A binder for ferrous iron transport protein A, here from Chloroflexota, has to suit a chemically mixed surface. The site combines a greasy patch where helix meets strand, a loop bearing aromatic rings, positively charged arginines and a stretch of backbone available for hydrogen bonding. The problem is to cover the nonpolar parts while leaving the polar ones with suitable partners.

The target's sequence is: MPHETRRSRLSRESAPQNENPSEQLLPLSELESGQQATFVELRGGWGMKGRITSLGFTPGVSILMIQNYGWGPLIVEVRGTRVALGRHEANRILVQRSPS

The starting design, a 91-residue minibinder, is: DPVDLEADPALYRRVVRAVLRELDRLVRLPPFRDGEVRSSTVTVDGYTFHVHVHRQPDRIEKTFWYENRDGSVGVAQSIDANNRATLLPVI

Here is the predicted structure of the unmutated complex.
């Protein structure tokens, strides 16, 4: 049975990071309502590259998932503006999940 | 067939009215709990629109959208606390 070994917290606030942050990389379509992530890159679907860049999807921008219920469009907030997208498009947008 | 609410103000008014009525029904009794999502559909002039409400700690998010036959988003709108619909940019 695989399980991840979590680094113990010492009495100090933090321990050295030995984990690769890319282990939290996921398609935008898997970000749950209320969760936040940062935009990393577009993988595939290059016809939408100019469109998403113009809507503020640039490397490192924060994305808040407003609506993702497993069906219907996703609605996110980027740079204070809400944007709707289909699931196929969201599957091609890679993000890094933010803590809490 | 795509729907263009900006090109048909009469259709738009009928859609918004039907959506607002359904949204009111969805949020009315019984208790609407934090984190709960409710969804439904309304059909206007043969077009079926999806309606969602999502209870959050400080507000209820209200949206509706039309899905084209190919599964892409044709129209998506957010509805604010004053029952005004805002057209969302679509990717």
């Amino acid at each position: 049975m695989p399980h991840e070994t979590r680094r113990s917290r010492l009495s100090r606030e933090s321990a050295p990071q030995n984990e690769n942050p890319s282990e939290q990389l996921l398609p935008l379509s898997e970000l749950e309502s209320g969760q936040q992530a940062t935009f990393v890159e577009l993988r595939g679907g290059w016809g939408m590259k100019g469109r998403i860049t113009s809507l503020g999807f640039t490397p490192g921008v924060s994305i808040l998932m407003i609506q993702n219920y497993g069906w219907g469009p996703l609605i996110v907030e980027v740079r204070g503006t809400r944007v709707a997208l289909g699931r196929h498009e969201a599957n091609r947008i890679l993000v890094q999940r933010s803590p809490s | 067939d795509p729907v263009d609410l900006e090109a048909d103000p009469a259709l738009y008014r009928r859609v918004v009215r039907a959506v607002l009525r359904e949204l009111d029904r969805l949020v009315r009794l019984p208790p609407f709990r934090d984190g709960e999502v409710r969804s439904s559909t309304v059909t206007v002039d043969g077009y079926t629109f999806h309606v969602h409400v999502h209870r959050q700690p400080d507000r209820i998010e209200k949206t509706f959208w039309y899905e084209n036959r190919d599964g892409s988003v044709g129209v998506a709108q957010s509805i604010d606390a004053n029952n005004r619909a805002t057209l969302l940019p679509v990717i």

Every structure here is predicted, and every verdict on binding comes from evaluating those models rather than from a measurement.

The starting binder uses two surfaces. Its sheet faces the target's Q67, I75 and R82 and the loop carrying Y69, W71 and P73. Its C-terminal tail, L88 to I91, runs alongside the target's A84 and ends among nonpolar side chains. Each trial mutates the current lead, which at first is this design, and is compared with it.

The first trial puts V37L and L88T on the binder, and predicted binding goes down. In the lead, V37 on the first strand rests against the target's Y69, while L88 in the tail lies across the target's I75, R82 and A84. Leucine is bulkier than valine, and threonine offers less nonpolar surface than leucine. Either could spoil the fit, but the variant cannot be placed reliably on the target, and the two effects cannot be separated.

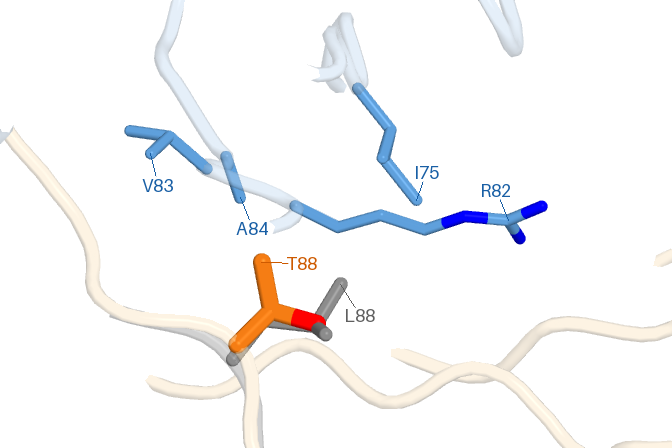
Binder mutation L88T near the target's I75, R82, V83 and A84, with the old side chain in gray, the new one in orange and target residues in blue. Here and below, any dashes link polar atoms that lie close in one sampled model; the discussion ignores those that don't recur across predictions.

With L88D and P89N together, the modelled grip on the target is looser than before. Besides the packing at L88, this pair alters the binder's P89, which leans on the target's L55 and makes a backbone hydrogen bond with A84. Aspartate might look like a partner for the target's R82, but it also puts a charge where leucine covered I75 and A84. No dependable pose emerges. Making the tail more polar is a plausible cause, though neither mutation can be blamed individually.

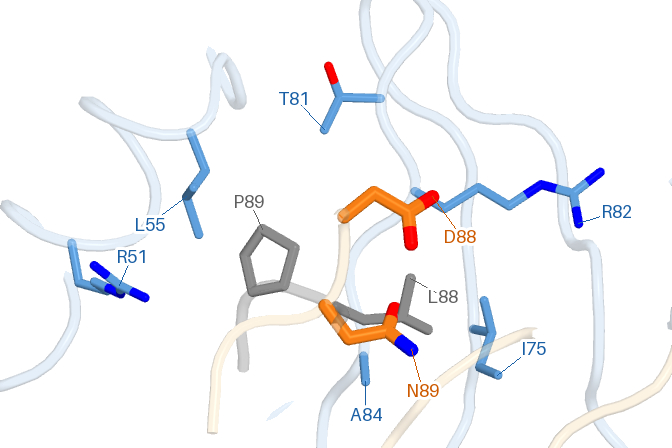
L88D and P89N, with the variant laid onto the earlier pose, near the target's R51, L55, I75, T81, R82 and A84.

Predicted binding after E61N is about the same. On the binder's third strand, E61 forms a salt bridge with the target's R82, whereas the neutral, shorter asparagine only grazes Q67, Y69 and R82. The bridge seems dispensable in this design, perhaps because water competes well for both charges. A tie does not displace the lead, so E61 stays.

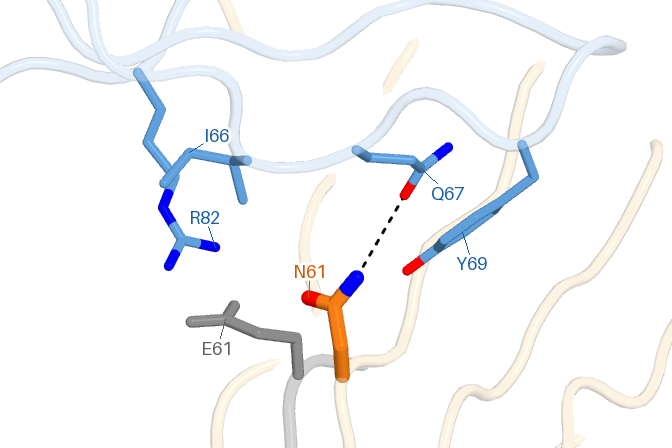
E61N beside the target's I66, Q67, Y69 and R82.

In the P89I variant, the computed interaction with the target is weakened. Isoleucine could in principle cover the target's L55 as proline does, yet the model no longer settles on a binding mode. Nonpolar character alone is evidently not enough. Proline's ring restricts the backbone and may hold the tail in shape for its hydrogen bond to the target's A84, a restraint that both isoleucine and asparagine lack.

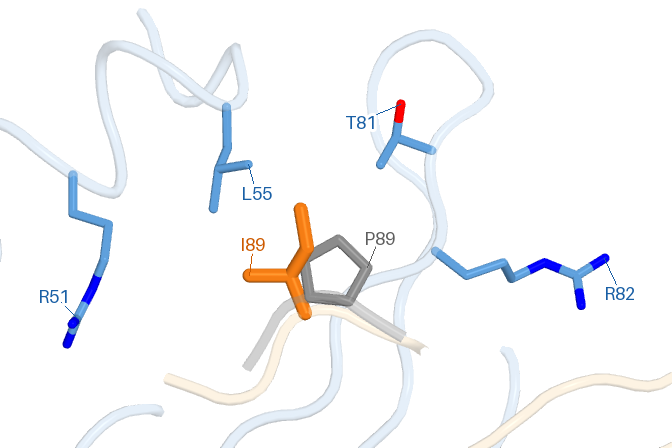
P89I near the target's R51, L55, T81 and R82.

Within the binder, the V37K change decreases predicted affinity for the target. A compact side chain against the target's Y69 gives way to a long, charged one, and the complex becomes too uncertain to read contacts from. Valine branches close to the backbone and suits a strand, so it may support both the sheet and the contact with the ring. The earlier result with leucine is compatible with this, though it involved a second mutation.

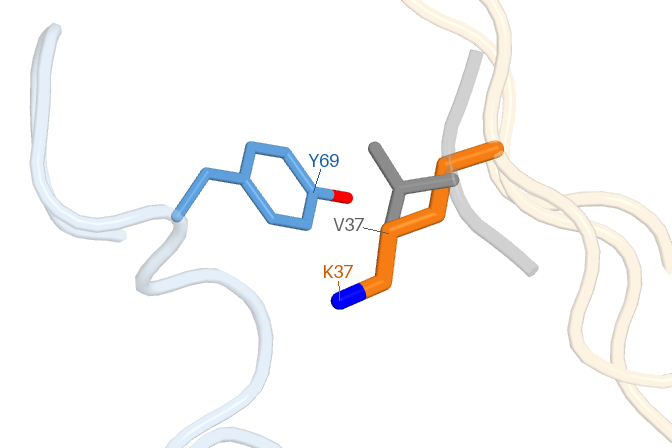
V37K beside the target's Y69.

S39E leaves predicted binding flat. The binder's S39, also on the first strand, only brushes the target's W71. Glutamate reaches far enough to lie against the indole ring, but that added contact brings no evident benefit, and serine is kept.

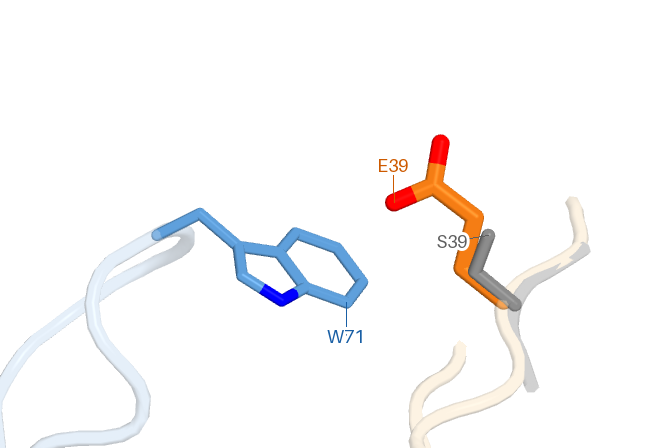
S39E beside the target's W71, with the old binder laid onto the new pose.

The V73P variant's modelled grip is no tighter or looser than before. V73 sits in a binder loop and touches the target's own residue 73, a proline. The new proline keeps that contact and also meets the target's L85 and G86. The loop accommodates the ring, but the wider footprint does not translate into a gain, so the lead is unchanged.

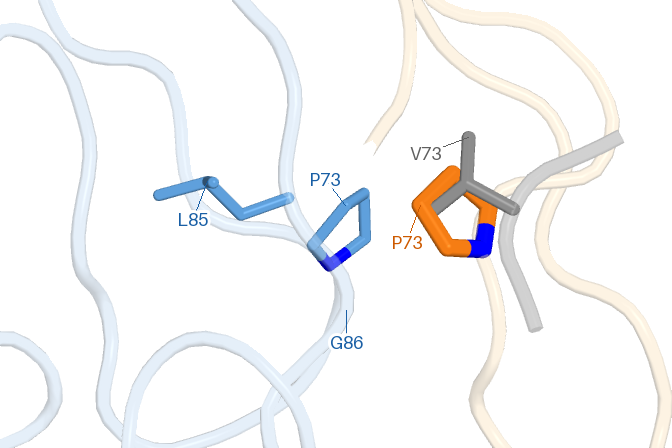
Binder mutation V73P with the target's P73, L85 and G86.

Binding after S39T is expected to be much the same. Threonine adds a methyl group and, like glutamate, makes fuller contact with the target's W71 than serine does. Two chemically different replacements with the same result suggest that little depends on this contact.

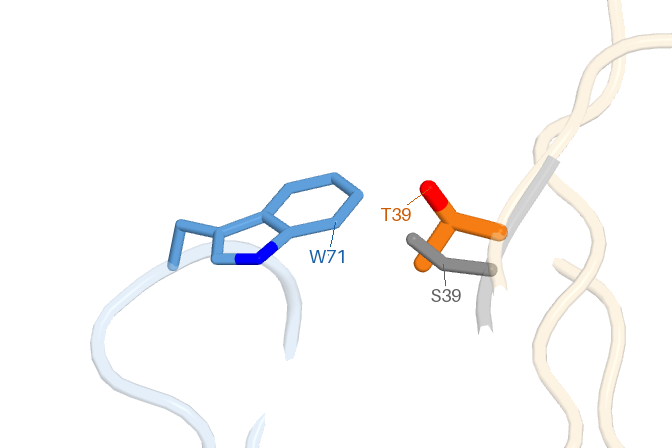
S39T beside the target's W71.

In the I91V variant, the predicted interaction with the target is strengthened. The binder's last residue sits in the greasy patch, where isoleucine touches the target's M48, I52, L55, F57, V83, L85 and E89. Valine, one carbon smaller, retains M48, I52, L85 and E89, along with the backbone hydrogen bond to A84, and gives up the rest. The lost contacts do not explain an improvement, but the smaller group may seat more comfortably and let the tail lie against the target with less strain. This variant becomes the current lead.

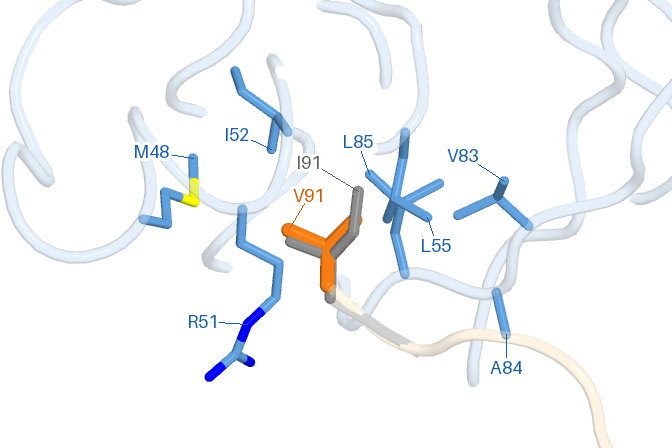
I91V among the target's M48, R51, I52, L55, V83, A84 and L85.

Made together on this lead, S39A and T63S decrease the binder's predicted affinity. S39 is at the fringe of the target's W71, and T63, on the third strand, rests on the target's I75. One mutation removes a hydroxyl and the other a methyl group. With no trustworthy model of the complex, it is unclear why such small changes hurt or which matters more. Neither is carried forward from this trial.

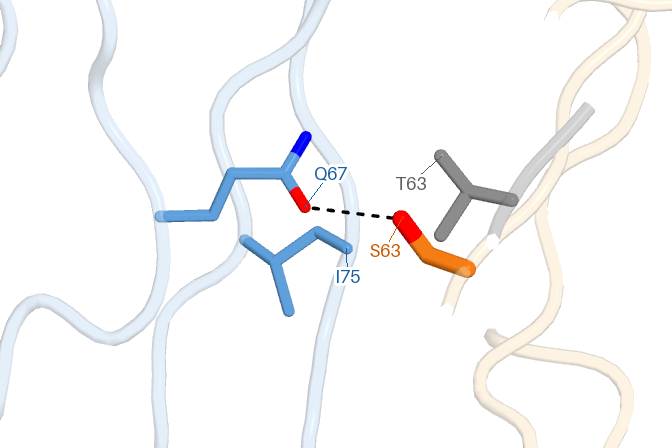
T63S near the target's Q67 and I75.

V91S sends predicted binding sharply down. Serine replaces the branched hydrocarbon that nestles against the target's M48, I52 and L85 with a small polar group, and no convincing pose remains. Serine can in principle make the same backbone hydrogen bond, so the likelier problem is a poorly filled nonpolar pocket. Of the three residues tried here, the middle-sized valine fares best.

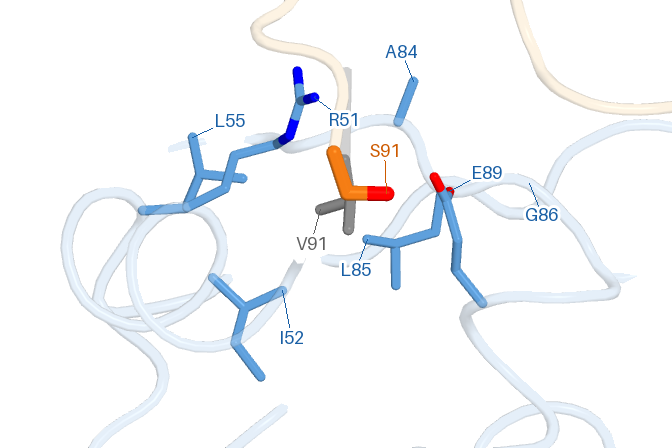
V91S among the target's R51, I52, L55, A84, L85, G86 and E89.

The variant carrying H52A and Q56R has a far tighter modelled grip than before. Both positions lie on the binder's second strand. H52 presses on the target's Y69 and W71, while alanine touches only Y69. Q56 has no consistent partner, and arginine just skims the target's G34. Elsewhere, the binder's S78 gains a hydrogen bond to the target's R82. Removing the histidine ring may let the sheet settle better against the aromatic loop, although this trial cannot divide the credit. Both mutations enter the current lead.

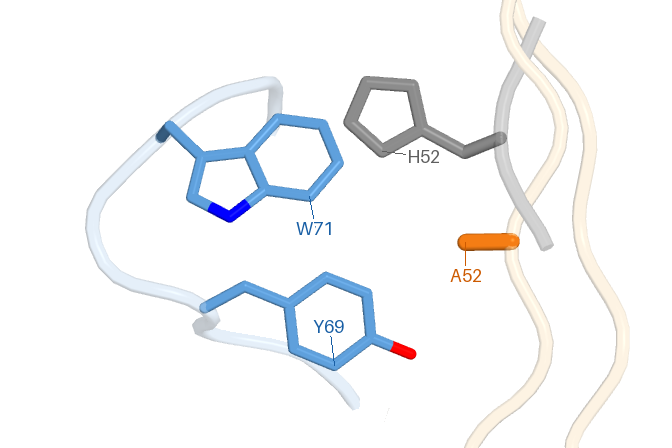
H52A beside the target's Y69 and W71.

Predicted binding after S39A, now on its own, is the same. In this lead the binder's S39 already lies against the target's W71, and alanine does too. The hydroxyl appears unnecessary, which fits the earlier indifference to glutamate and threonine. Serine remains in place.

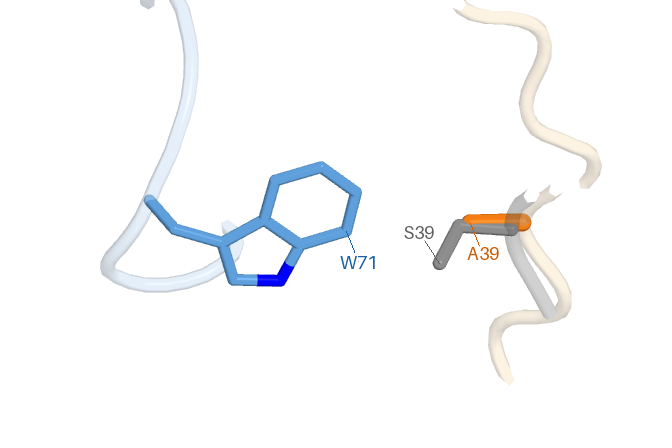
S39A beside the target's W71.

In the H54K variant, the computed interaction is weakened. Lysine on the binder's second strand still contacts the target's Y69, as histidine does, but other contacts disappear. The binder's A52 leaves Y69, and its E61 loses the salt bridge to R82. Even the presumably unfavorable closeness of the binder's R59 to R82 is gone. This suggests a shift of the sheet, with the flat histidine ring positioning it better than a flexible, charged chain can. H54 is retained.

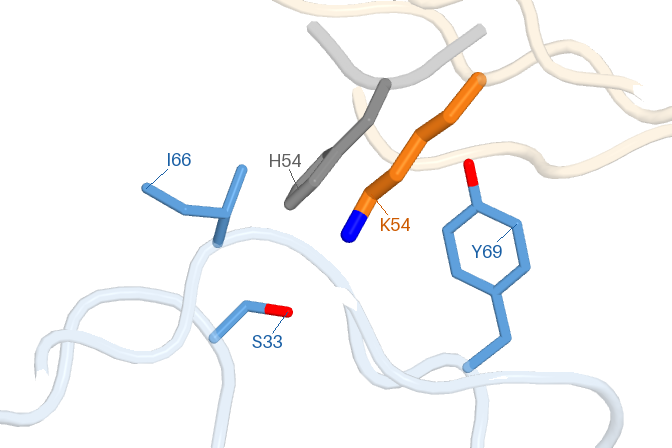
H54K near the target's S33, I66 and Y69.

The R56L change does not appreciably alter the binder's predicted affinity. Arginine's faint touch on the target's G34 is lost, and leucine finds no lasting partner. Since the charge can go without cost, H52A looks the likelier source of the earlier gain, though it is never tested alone. The lead keeps R56.

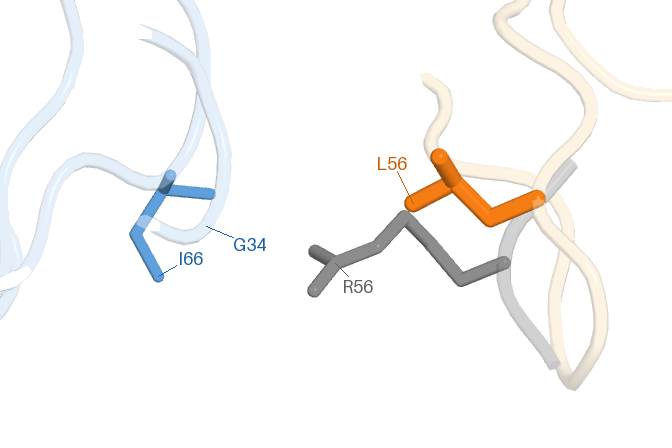
R56L near the target's G34 and I66.

With T63S alone on the binder, predicted binding goes up. In this lead, T63 donates or accepts a hydrogen bond at the target's Q67 and packs against Q67 and I75. Serine keeps the bond and sheds the packing, so the hydroxyl seems to be the useful part. The same mutation fared worse when paired with S39A, before H52A and Q56R were present. Its value may therefore depend on its neighbors, and the contacts do not settle why. This variant becomes the lead.

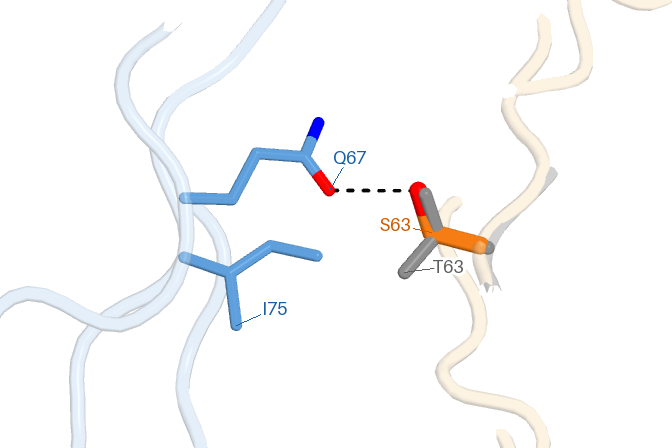
T63S beside the target's Q67 and I75.

The best design overall thus carries H52A, Q56R, T63S and I91V. It has a confidently modelled interface and is predicted to bind far better than the starting design.

Its sequence is: DPVDLEADPALYRRVVRAVLRELDRLVRLPPFRDGEVRSSTVTVDGYTFHVAVHRRPDRIEKSFWYENRDGSVGVAQSIDANNRATLLPVV

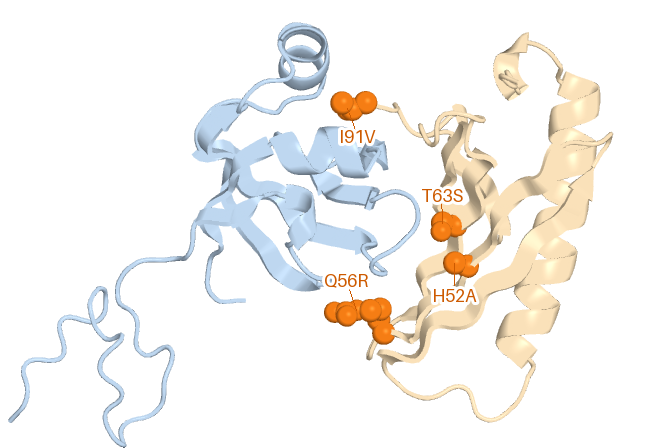
The final complex, with the target in pale blue, the binder in pale orange and the side chains that differ from the start as orange spheres.

For this target, the predictions favor a binder tail that hydrogen bonds through its backbone to the target's A84 and R51. That tail does best with proline at 89 and a modest nonpolar side chain at 91, valine rather than isoleucine, against the target's M48, I52 and L85. Leucine at 88 is worth keeping over the target's I75 and A84, although its replacements were tested only in pairs.

On the binder's sheet, the models favor V37 and H54 against the target's Y69, probably a small residue at 52, and, in that setting, serine at 63 to hydrogen bond with the target's Q67. The binder's S78 and E61 meet the target's R82, though the salt bridge could be spared in the starting design. Binder positions 39, 56 and 73 tolerate the replacements tried. The changes to avoid are a small polar residue at 91, loss of proline at 89 and lysine at 37 or 54. Throughout, the predictions seem to reward side chains that fit the available space more than those that simply touch more of the target.